Mutating a minibinder against a bacterial tyrosine phosphatase domain protein

The target was a bacterial tyrosine specific protein phosphatases domain-containing protein.

Target sequence: MPKQRSNSEFMKKNILFYCFLLCVTLLSAQHKATLIHKDANFYKVDDLLYRSEQLVNEDKEVIKSTNIKTIINLRYFTRTGDKKIFTNKEDIHLINHPLLTWRIKAPEIAQTLKLIREQQKKGAVLVHCYHGADRTGIMVAMYRIIYHNWTINEAKQEMLQGPYGYHSVWKNLEALFTEQTVNEVRQHLGIK

Starting binder sequence: MTEEDKAAILSVALDLEDEEDPEKAVKIVKKYKDELSEYFKKLNLTPEELVKEAKKILKKLKKQ

Folding the sequences together gives this model.
């Protein structure tokens, strides 16, 4: 004869399993970046970090609706474009931190993350390049690993498979997703 | 042309994708010539040739 307590224990196990599944799905939703404005490839990564493509003048209104106080431009050949959009009246700090995509290694990642974290003391930070996918993508991926404790594979998949438009030609960026690179970035940042 | 050379040219192409005027693109590349002097020597290209090659590569990339 089946045990009556077995049926009761089965119902409790199923409820606990469904609660676990709900928690896992809620955690997944909390981790993903939130779409703010599709035309600018503009996403909220967390309360203090946003990512986008190169902004245009019509994006000013969306930026006003945020707590962004610093915009970090990663473009090497177009360093002053944000100044054409944001004037002194927006009270937004404009920084160019120029990167060559094929030359990004652990020191460039650490320098970028250090800059992001320093500026986050003033308010939220927007990091961008031209497409918001490649240079921006590797910096957000490493930010996820170091500050959100994402696995290397989770962060890699966000860059490669996310909605941001990553260009698969950058094999050097894909090769950075190793424990060695992450440890080197931590060393440059002075953290464990 | 090595894979590193192609990557350098593609980086120029993607970073200057929104500059449609070739003469303005050349001026921008020339502005950073000293910082990139080793790449110009290695590529054996003038700034004008680099912009031309960058636009060709970008066009191929967009065709998929």

All structures here were generated by a model, and the binding effects were predicted from them rather than measured.

The first variant combined Y32->V and L61->M. In the binder's second helix, Y32 lay against target Y76, F77 and R79 and hydrogen bonded to R79, while L61, in the third helix, only grazed target H167. The double mutant was expected to be a weaker binder than the starting design, which remained the current lead. It could not be placed reliably on the target. Valine lacks tyrosine's reach and hydroxyl, making it a plausible culprit, but the two mutations were not tested separately.

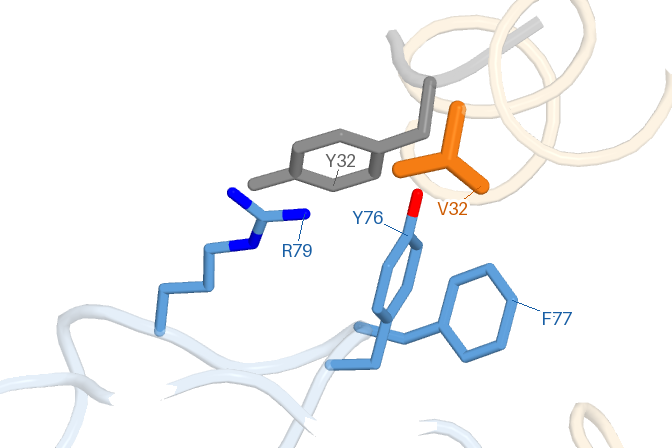
Y32->V laid onto the earlier design's pose beside target Y76, F77 and R79, with the old side chain in gray, the new one in orange and target residues in blue. The close-ups each come from a single predicted structure, whose polar contacts are dashed; the text goes by what most predictions agree on, which may be fewer bonds.

Next came I28->G, also in the second helix, where the isoleucine rested against target F77. The prediction was for a much weaker binder, and the mutation was dropped. No dependable binding pose emerged. Glycine removes the hydrophobic side chain and tends to destabilize helices, so both the contact and the binder's fold may have suffered.

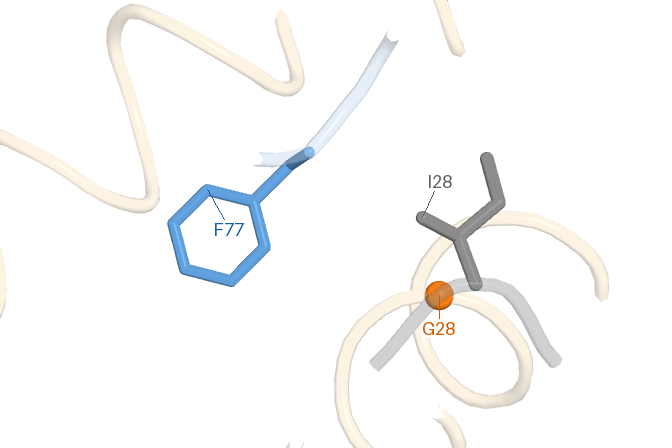
I28->G next to target F77.

Further along that helix, E35->I replaced a glutamate that hydrogen bonded to target Y76 and formed a salt bridge with R79. This variant was expected to bind more weakly than the current lead, and its position on the target was uncertain. Isoleucine can make neither polar interaction, which probably explained the loss.

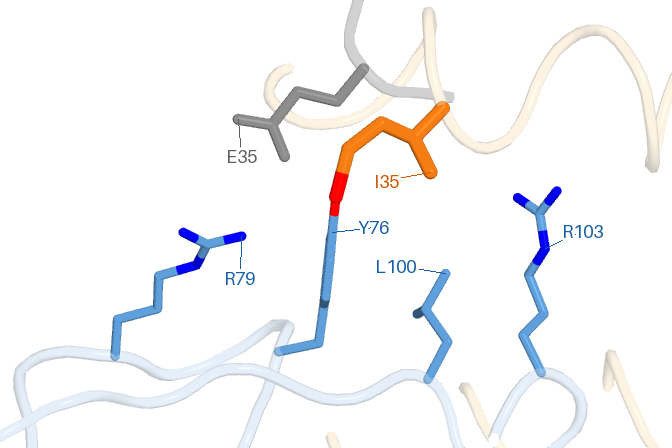
E35->I with target Y76, R79, L100 and R103.

E17->M changed the loop after the binder's first helix, where E17 leaned on target Y130 and hydrogen bonded to H131. A weaker binder was predicted, so the current lead stayed. The model found no convincing arrangement for the complex. Methionine is long and flexible like glutamate, but it is a poor hydrogen bonding partner and likely could not replace the link to H131.

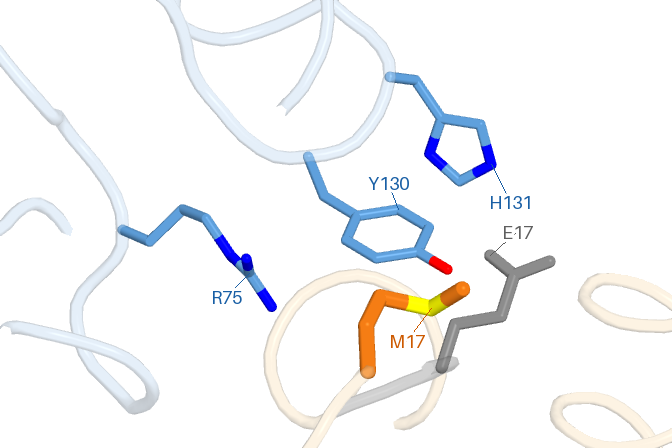
E17->M near target R75, Y130 and H131.

In the same loop, D18->F replaced an aspartate that paired with target R75 in a salt bridge and touched Y130. The variant came out as a weaker binder in the prediction, again without a trustworthy pose. A phenyl ring could in principle stack against tyrosine or arginine, but here the negative charge seemed to be worth more.

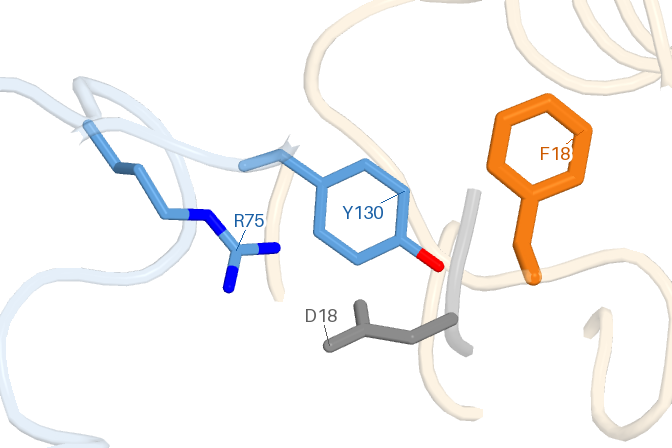
D18->F laid onto the earlier design's pose, with target R75 and Y130.

E35->M returned to the binder glutamate that engaged target Y76 and R79. It too was expected to be a weaker binder, and no reliable complex was obtained. Methionine is unbranched and better suited to a helix than isoleucine, so the shared result pointed toward the missing carboxylate as the cause.

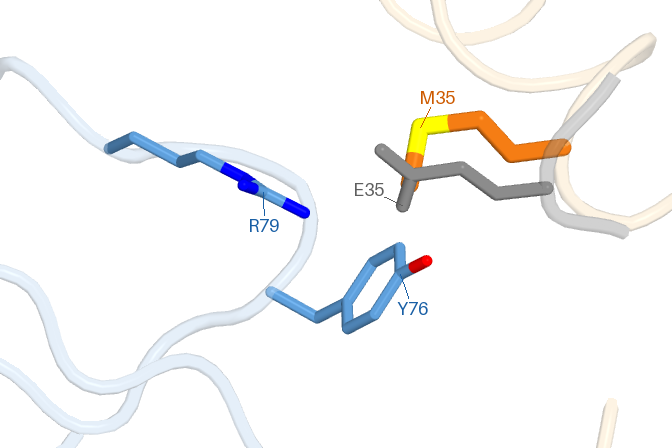
E35->M beside target Y76 and R79.

In the binder's first helix, L14->A shortened a leucine that nestled against target H131, H167 and W170. Predicted binding was essentially unchanged, and the starting design was kept. The alanine only brushed Y130 and H131. Since so much contact could be removed at no apparent cost, leucine may have been gaining little from this aromatic patch.

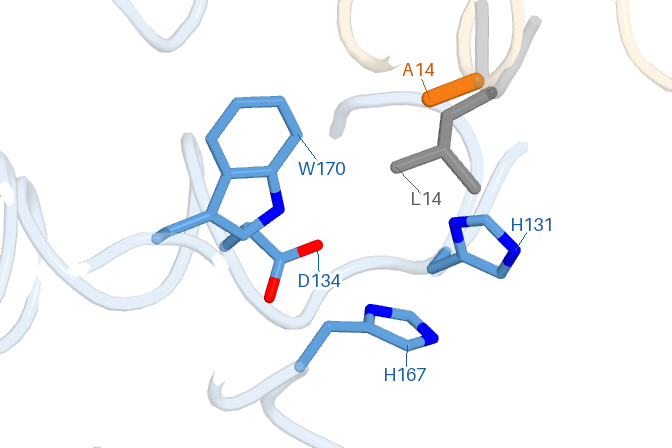
L14->A among target H131, D134, H167 and W170.

E17->L put a branched hydrocarbon in place of the loop glutamate that contacted target Y130 and H131. Compared with the current lead, it was expected to be a weaker binder. Its placement was unresolved, as with methionine, and the lost hydrogen bond to H131 was again a reasonable explanation.

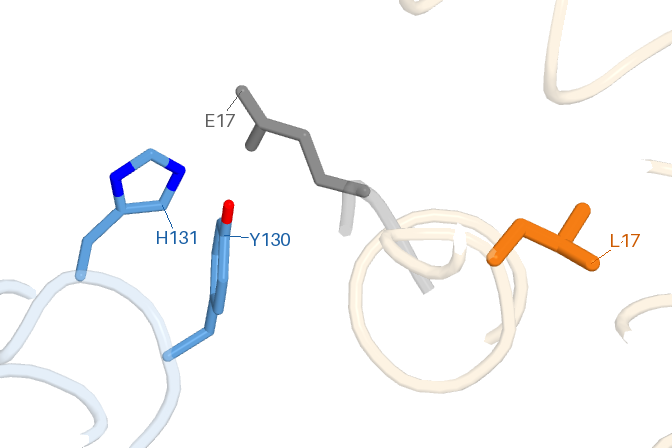
E17->L laid onto the earlier design's pose, with target Y130 and H131.

E35->L then tested leucine at the binder position bonded to target Y76 and R79. The model anticipated a weaker binder and did not settle on a pose. Leucine is a good helix former, yet it fared like isoleucine and methionine. Three differently shaped nonpolar residues with the same result suggested that this spot needed glutamate's charge and hydrogen bonding.

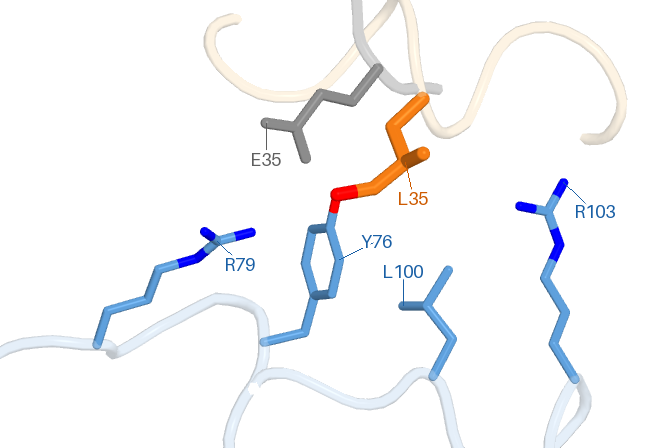
E35->L with target Y76, R79, L100 and R103.

L14->F placed an aromatic ring where the binder's leucine had met target H131, H167 and W170. This variant was expected to be a much stronger binder and became the current lead. F14 touched the same three residues, so the gain presumably came from a better fit, with a broad, flat ring meeting the histidine and tryptophan rings more fully. That would also explain why alanine had changed so little: leucine had not been exploiting what the patch offered.

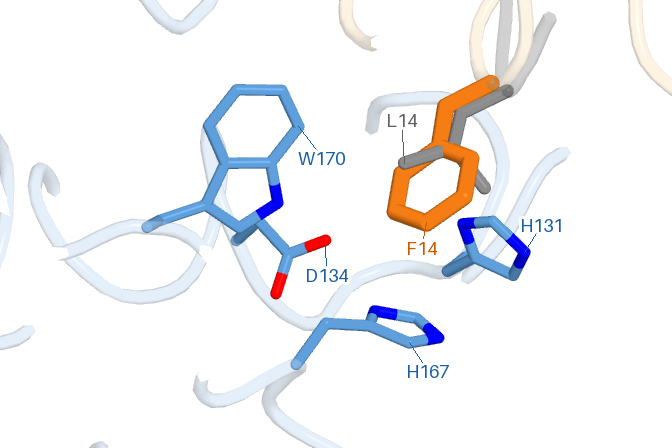
L14->F among target H131, D134, H167 and W170.

With F14 in place, S11->I altered the preceding turn of the first helix. The serine sat against target W102 and hydrogen bonded to the backbone of T101. The result was predicted to be a far weaker binder, and S11 was retained. The variant had no credible pose. Isoleucine removes the hydroxyl and adds branched bulk close to the target's main chain, and either could have disrupted the fit.

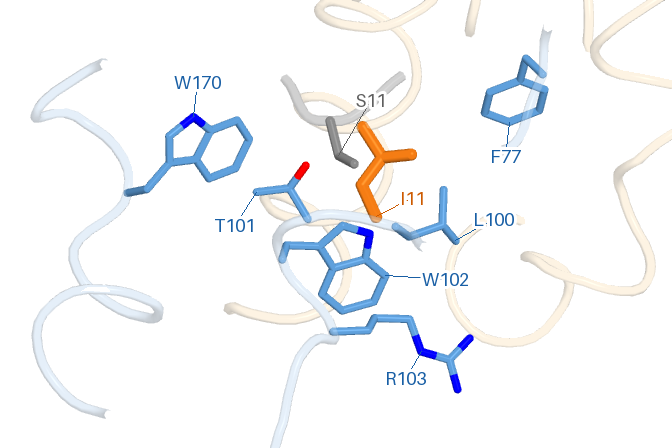
S11->I laid onto the earlier design's pose, with target F77, L100, T101, W102, R103 and W170.

E17->F offered a ring in place of the binder glutamate that touched target Y130 and hydrogen bonded to H131. It was expected to be a weaker binder than the current lead and was set aside. F17 did lie against both residues, and binder A7 picked up contact with target W102, but the hydrogen bond was gone. Together with methionine and leucine, this suggested that nonpolar contact could not make up for that bond.

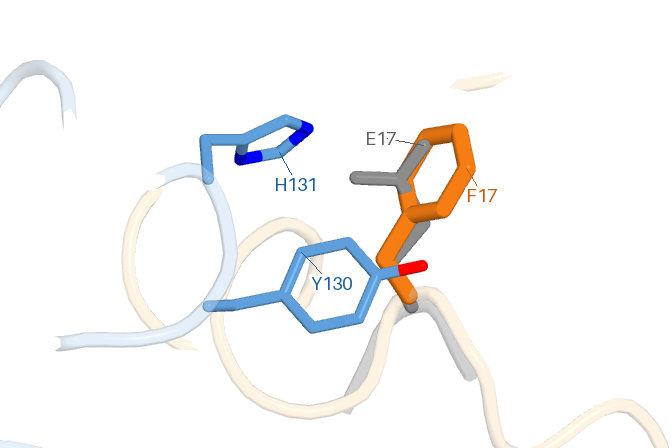
E17->F beside target Y130 and H131.

D15->E lengthened an acidic side chain in the first helix by one carbon. D15 formed salt bridges with target R75 and R135, lay against both and F77, and hydrogen bonded to the backbone of Y76 and F77. A further hydrogen bond, involving backbone, linked it to R75. The prediction showed a much weaker binder, so the aspartate stayed.

E15 kept the salt bridges, the packing and the bond to R75, but lost the bonds to the Y76 and F77 backbone. Elsewhere, binder S11 lost its bond to target T101, and binder L16 came away from F77. Charge alone was evidently not enough. The longer side chain probably put its carboxylate out of register with the target loop and nudged the helix aside.

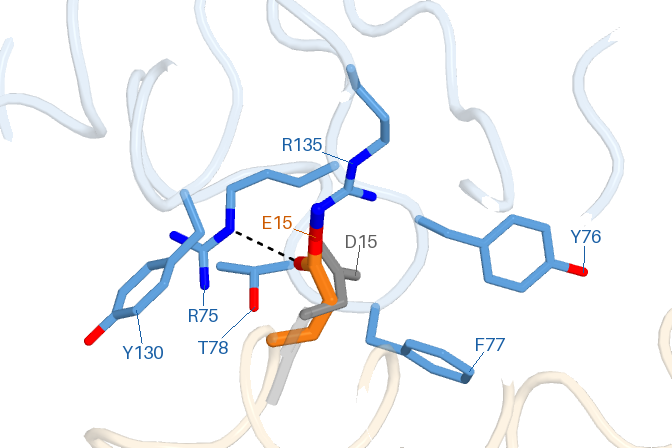
D15->E with target R75, Y76, F77, T78, Y130 and R135.

Earlier in that helix, A7->L enlarged an alanine that only just reached target W102 and W170. The expectation was a stronger binder, and this variant took over as the current lead. L7 settled against target V169 and W170, likely covering hydrophobic surface that alanine was too short to bury. The gain came even though binder S11 no longer hydrogen bonded to T101, hinting that the trouble with S11->I had involved bulk as well as a lost bond.

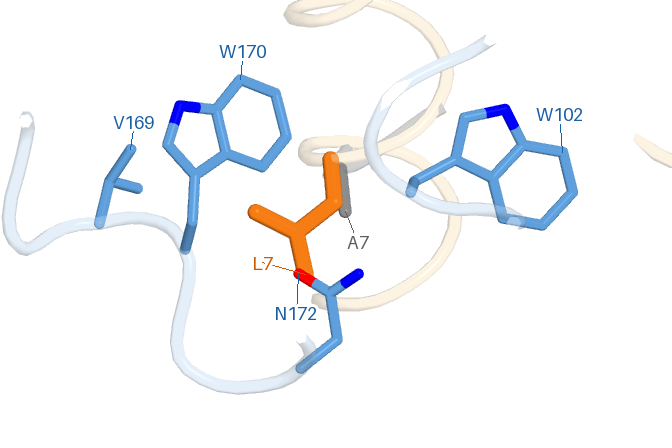
A7->L near target W102, V169, W170 and N172.

A8->W and K33->M were then introduced together. A8, in the binder's first helix, touched target W102, while K33, in the second, had no consistent contact with the target. The pair was expected to give a stronger binder, and both mutations were carried forward. W8 rested against W102, M33 still made no lasting contact, and binder Y39 gained contact with target R103. A larger aromatic surface against W102 was an appealing explanation, but methionine could have acted through the binder's own fold, so neither mutation could be credited alone.

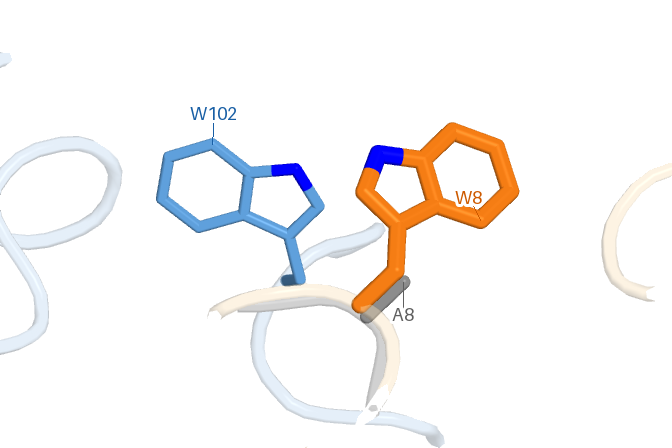
A8->W next to target W102.

That variant was the best overall, carrying A7->L, A8->W, L14->F and K33->M. It had a confidently modelled interface and was expected to be a much stronger binder than the starting design.

Final binder sequence: MTEEDKLWILSVAFDLEDEEDPEKAVKIVKKYMDELSEYFKKLNLTPEELVKEAKKILKKLKKQ

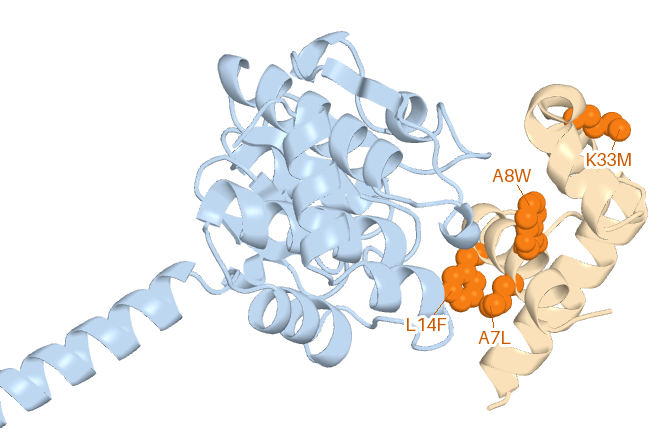
The whole final complex, with the target in pale blue, the binder in pale orange and the side chains that differ from the start as orange spheres.

For this target, the predictions favored large hydrophobic side chains along the binder's first helix: an aromatic ring at 14 against target H131, H167 and W170, and leucine at 7, which ended up against W102 and W170. Tryptophan at 8 was favored only as tested, alongside M33. Within that same face, position 11 did best as a small, polar serine, which in the final model hydrogen bonded to the backbone of target W102. On the second helix, the predictions supported keeping I28 against target F77 and, less certainly, Y32 against Y76, F77 and R79.

They also favored keeping the binder's acidic residues: the short D15 at target R75, R135 and the Y76 and F77 backbone, E17 at H131, D18 at R75, and E35 at Y76 and R79. The changes to avoid, by these predictions, were nonpolar replacements at 17, 18 or 35, a longer acid at 15, branched bulk at 11 and glycine at 28.